# Reshaping a nanobody's interface with a DUF4406 protein

The target is a DUF4406 domain-containing protein from an uncultured Selenomonas species, and the sequence used here may be just one domain of it. The site spans the face of a helix, a neighbouring loop and a stretch near the C-terminus.

Target sequence: MKKYYLSHPYTGNETENIASARRKKVMIQASCTDALVINPLDFFLGIDEVLTHAEVMEKAIFLLKDCDAMILCAGWQDSKGCQEEDVYAKENGIGVIPFSKWDMGACS

Starting nanobody: QVQLQESGGGLVQAGGSLRLSCAASGSDISNDLVGWYRQAPGKQREFVAISIRRLTEYAGSVKGRFTISRDNAKNTVYLQMNSLEPEDTAVYYCNVEDDDSAYWGQGTQVTVSA

All structures and binding effects described here come from computation, and none is a laboratory measurement. Residues are numbered sequentially along each chain, not by an antibody scheme. Each step makes one or more substitutions in the parent sequence, meaning the best nanobody so far, and is judged against it.

## CDR3 and its CDR2 neighbours

Step 1 makes E97Y in CDR3 and is predicted to bind much more weakly. In the parent sequence, Glu97 forms a salt bridge with the target's Lys24 and rests against its Ala74. Tyrosine is bulkier and uncharged, so it probably cannot fill that role. The variant has no reliable pose from which to read new contacts.

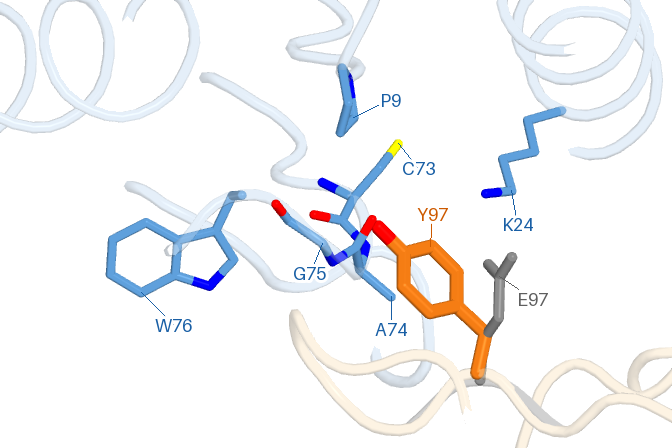
E97Y laid onto the parent's pose near the target's Lys24 and Ala74, with the old side chain gray, the new one orange and target residues blue. In every panel, a dashed line is a polar contact in that particular model; the text follows the consensus of the predictions, so the two can differ.

Step 2, R54G/E97W/S101R, is also predicted to bind far more weakly. The nanobody's Arg54 has no consistent contact to lose, and its Ser101 only grazes the target's Ala74 and Gly75. Losing the Glu97 salt bridge is again a likely cause, but three changes and an uncertain pose leave that unproven.

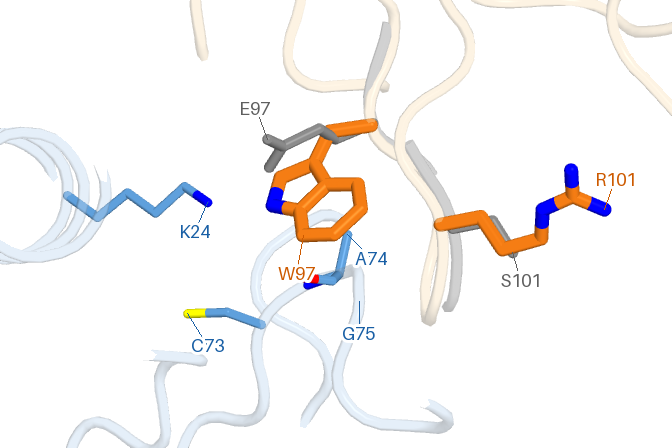
E97W and S101R laid onto the parent's pose, beside the target's Lys24, Ala74 and Gly75.

With I52Y/L55S/D99Q/D100V, step 3 gives much weaker predicted binding. In CDR2, Ile52 and Leu55 both lie against the target's Met27. In CDR3, Asp99 pairs with the target's Lys101 and hydrogen bonds to its Ser100, while Asp100 bonds to its Gly75 and Trp76. All four contacting residues change at once and no dependable pose emerges, so the parent sequence stays.

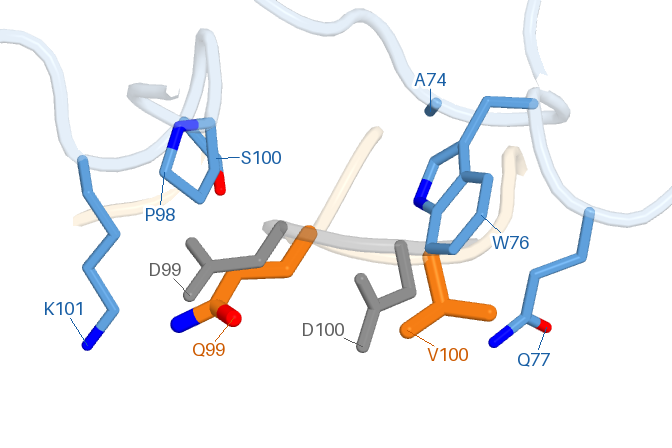
D99Q and D100V with the target's Trp76, Gln77, Ser100 and Lys101.

## The three loops around Met27 and Ser100 of the target

Step 4 introduces I52K and is predicted to bind more tightly. Ile52 sits against the target's Met27, Phe99 and Ser100. Lysine keeps those contacts, reaches Met104 and hydrogen bonds to the Ser100 backbone, a bond that the nanobody's Arg53 gives up. Nearby, the nanobody's Glu57 gains contact with the target's Val26 and Met27. Lysine probably suits this spot because its carbon chain can cover nonpolar surface while its amine reaches a backbone oxygen. I52K joins the parent sequence.

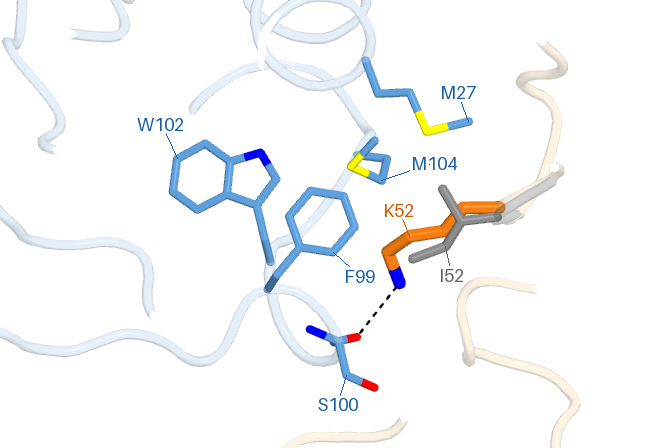
I52K among the target's Met27, Phe99, Ser100 and Met104.

R54S/D98K/D99G/A102E, in step 5, is predicted to bind much more weakly. Glycine at 99 gives up the salt bridge to the target's Lys101, the hydrogen bond to its Ser100 and the packing on its Pro98. The other three positions have little contact before or after, while the nanobody's Lys52 and Glu57 both slip off the target's Met27. The loss of Asp99 is the likeliest cause, although this step does not isolate it.

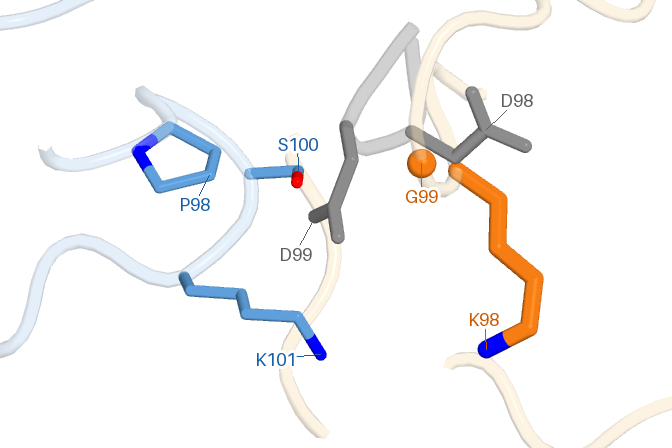
D99G and D98K near the target's Pro98, Ser100 and Lys101.

Step 6 combines D32S/E57D/D98G/D100L, and the variant is expected to bind far more weakly. The nanobody's Asp32 and Asp98 only brush the target. Shortening Glu57 could withdraw it from the target's Arg23, Val26 and Met27, and leucine at 100 has no side-chain group for hydrogen bonding. Without a trustworthy pose, these explanations remain guesses.

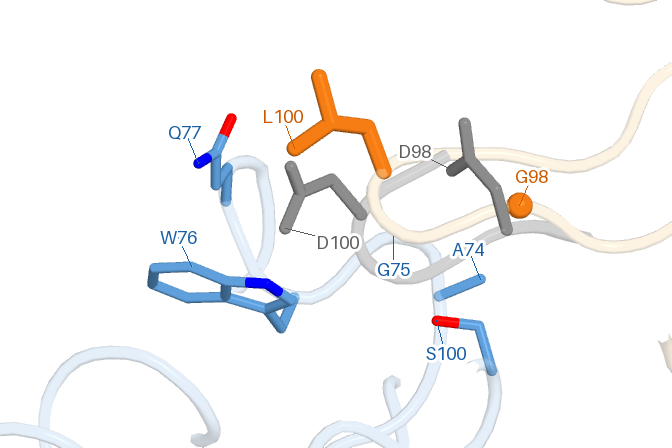
D100L and D98G with the target's Gly75, Trp76, Gln77 and Ser100.

For L33Y in CDR1, step 7, the prediction is much weaker binding. Leu33 nestles against the target's Met27 and Phe99, and tyrosine keeps both while adding Lys24. Elsewhere, the nanobody's Tyr37 and Leu55 gain contacts, but its Glu57 loses the target's Val26 and Met27. The larger ring may shift how the nanobody sits, so extra contacts need not mean a better fit. Leu33 is retained.

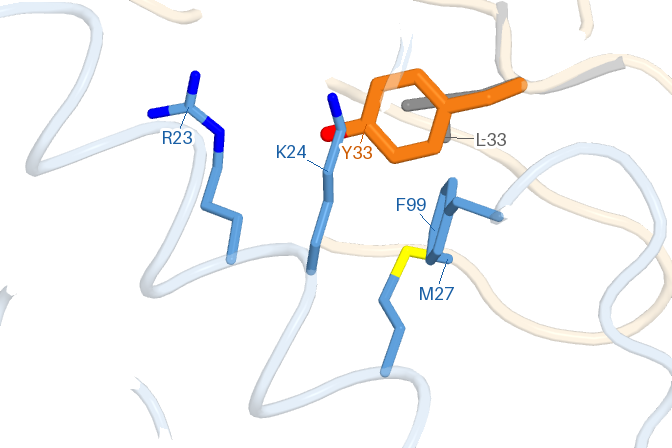
L33Y beside the target's Lys24, Met27 and Phe99.

## CDR3 and the target's lysines

Step 8 makes E97Q, which is predicted to bind more weakly. Glutamine still touches the target's Ala74 and Lys24, but the salt bridge becomes a neutral hydrogen bond. Because the two side chains are nearly the same shape, the comparison suggests that the negative charge itself matters.

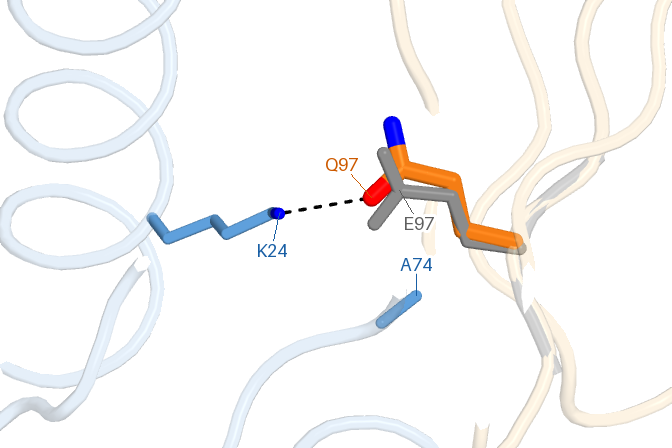
E97Q with the target's Lys24 and Ala74.

E97Y/S101L/A102V, step 9, is predicted to bind far more weakly. The nanobody's Ser101 and Ala102 make only marginal contact near the target's Ala74, and the variant's pose is unresolved. E97Y alone has a similar outcome, so this step says little about the other two substitutions.

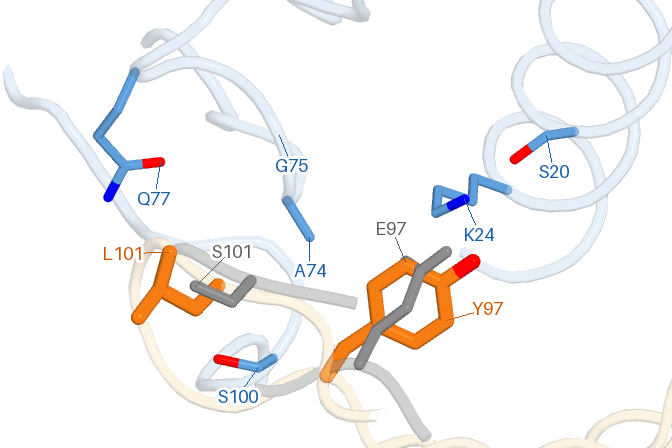
E97Y and S101L near the target's Lys24, Ala74, Gly75 and Gln77.

In step 10, D99N is predicted to bind more weakly. Asparagine stays against the target's Pro98 and Lys101 but loses both the Lys101 salt bridge and the Ser100 hydrogen bond. As at position 97, an amide seems to preserve the shape without replacing the acid's chemistry. The parent sequence keeps both acids.

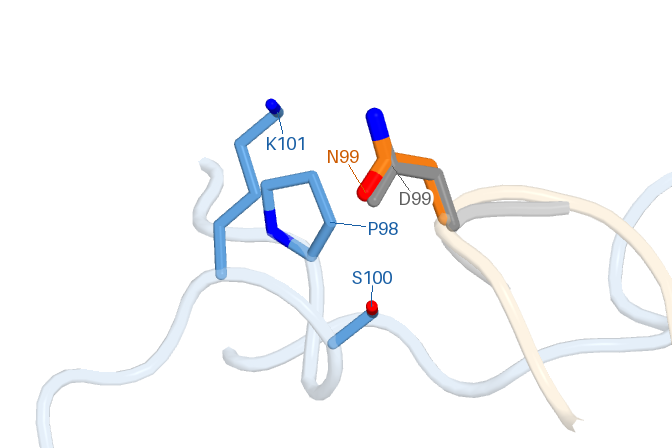
D99N with the target's Pro98, Ser100 and Lys101.

## The helix face and the Trp76 loop of the target

Step 11, E57L/S101Y/A102K, is predicted to bind more tightly. Leucine at 57 covers the same target residues as glutamate, Arg23, Val26 and Met27, and plausibly suits this largely nonpolar patch better. The new Tyr101 hydrogen bonds to the target's Gln77. The new Lys102 leans on the target's Ala74 but brings a like charge close to its Lys24, and the nanobody's Lys52 leaves Met27. The three substitutions are carried forward together, their separate effects unknown.

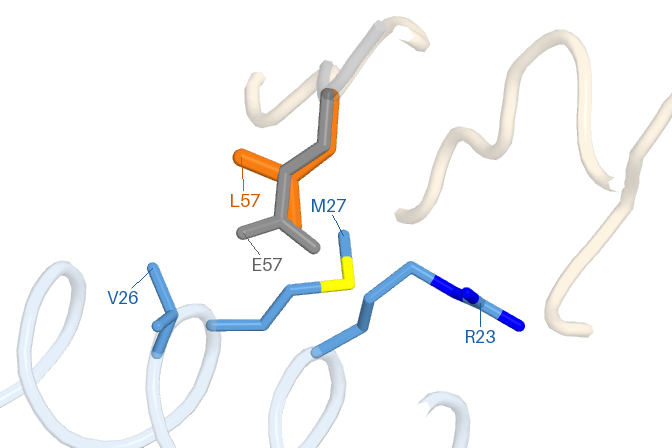
E57L against the target's Arg23, Val26 and Met27.

D32L/R53G/L55V/D100Y follows in step 12 and is predicted to bind more tightly. Tyrosine at 100 keeps the backbone bond to the target's Gly75, trades the hydrogen bond to Trp76 for packing against it, and bonds to Gln77 through its own backbone. Valine at 55 adds the target's Ala30 and Met104 to the Met27 and Ser31 that leucine touches. The nanobody's Lys52 also gains a bond to the target's Trp102 backbone, and position 32 remains marginal.

There are losses too: Gly53 forfeits a salt bridge with the target's Asp103, and the nanobody's Tyr101 and Lys102 release the target's Gln77 and Ala74, respectively. Broader packing may outweigh these, though no single substitution can be credited. All four enter the parent sequence.

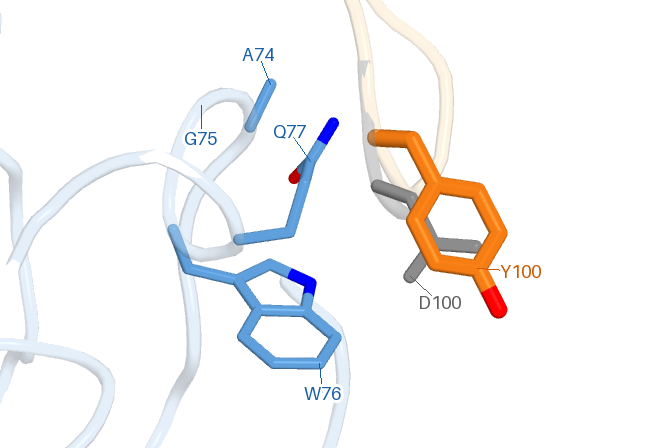
D100Y beside the target's Gly75, Trp76 and Gln77.

Step 13 tries V55I, and predicted binding is essentially unchanged. Isoleucine meets the same target residues as valine, Met27, Ala30, Ser31 and Met104, while the nanobody's Glu97 loses touch with Ala74. The extra carbon appears to be tolerated without adding anything, and Val55 stays.

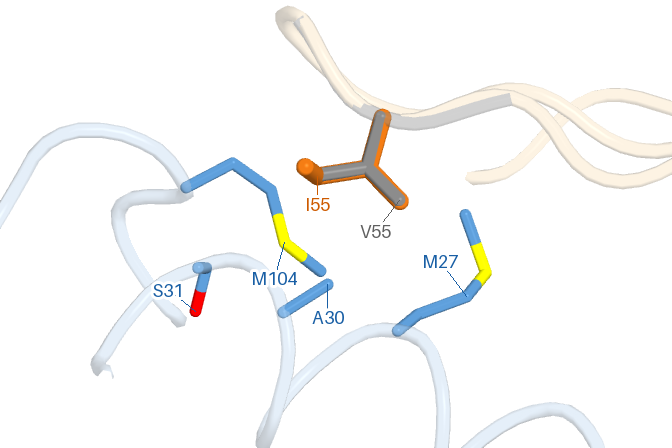
V55I among the target's Met27, Ala30, Ser31 and Met104.

L32Y/G53R/V55I, in step 14, is expected to bind more weakly. Tyr32 makes fuller contact with the target's Ser100, and Arg53 regains its salt bridge to the target's Asp103, so the contacts do not explain the decline. Since V55I alone is neutral, the cost probably comes from the other two substitutions or from the combination.

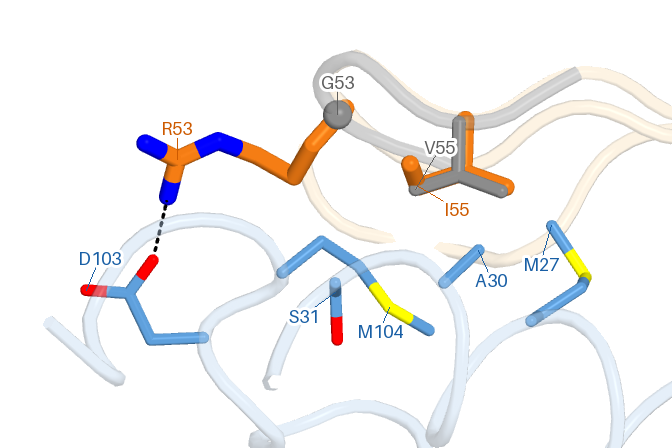
V55I and G53R near the target's Met27, Asp103 and Met104.

Step 15 makes L33Y/I50F/S51Y and is predicted to bind much more weakly. Tyr33 again extends to the target's Lys24. Phenylalanine at 50 keeps the target's Arg23 but loses the Met27 that isoleucine reaches, while position 51 only skims Met27 either way. Crowding is plausible, although L33Y could account for the result by itself.

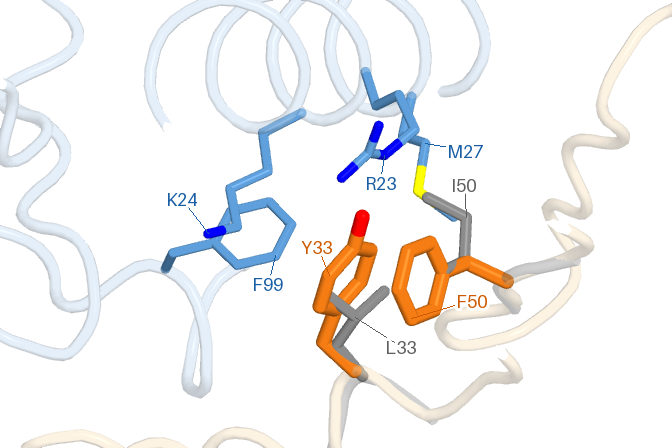
L33Y and I50F with the target's Arg23, Lys24, Met27 and Phe99.

With L32Q/I50F/L57F, step 16 is predicted to bind far more weakly. Gln32 loses a faint contact with the target's Ser100. Phe50 holds both Arg23 and Met27 of the target this time, but Phe57 loses Met27. As in steps 7 and 15, the nanobody's Tyr37 gains a bond to the target's Glu16, hinting that rings here shift the binding pose. The parent sequence is kept.

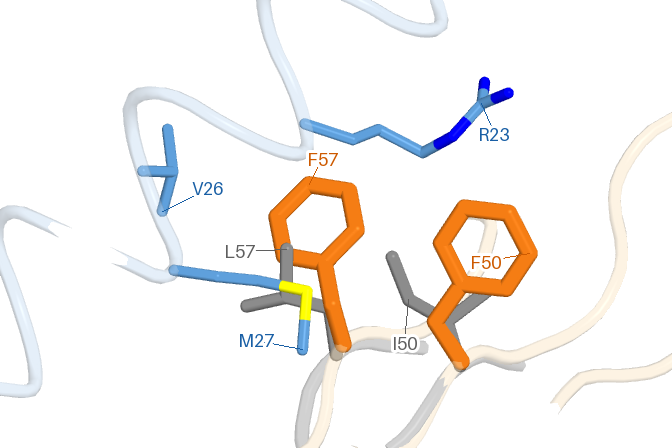
L57F and I50F against the target's Arg23, Val26 and Met27.

## The whole interface

The best design comes from step 12 and carries D32L/I52K/R53G/L55V/E57L/D100Y/S101Y/A102K. It is predicted to bind much more tightly than the starting nanobody, with a confidently modelled interface.

Final nanobody: QVQLQESGGGLVQAGGSLRLSCAASGSDISNLLVGWYRQAPGKQREFVAISKGRVTLYAGSVKGRFTISRDNAKNTVYLQMNSLEPEDTAVYYCNVEDDYYKYWGQGTQVTVSA

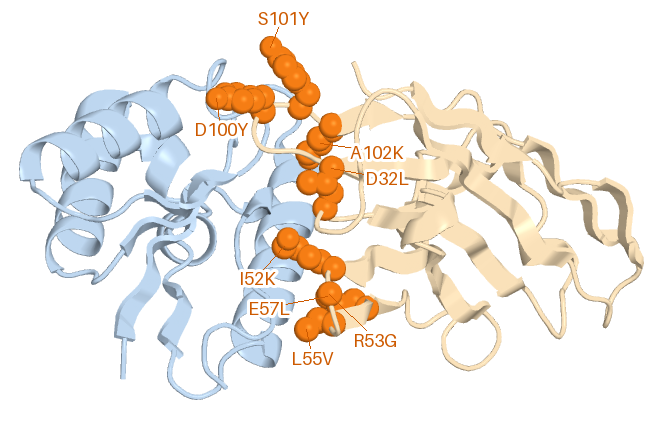
The final complex, with the target pale blue, the nanobody pale orange and the side chains that differ from the start as orange spheres.

The predictions favor two acids in CDR3: Glu97 facing the target's Lys24, and Asp99 facing its Ser100 and Lys101. They also favor lysine at 52, which lies along the target's Phe99 and Met104 and bonds to the backbone of its Ser100 and Trp102. Single substitutions support all three choices.

Around the target's Met27, the predictions favor aliphatic side chains: Leu33, Ile50, valine or isoleucine at 55, and Leu57. Tyr100 fits against the target's Trp76 and Gln77, although it, like Leu57, succeeds only alongside other changes. In the final model, framework residues Tyr37 and Phe47 hold the target's Arg23, and the nanobody's Arg54 bonds to the backbone of the target's Ser31 and Met104.

The changes to avoid are removing the charge at 97 or 99 and placing tyrosine at 33. Phenylalanine at 50 or 57 also looks unfavorable, though that evidence comes only from combined substitutions.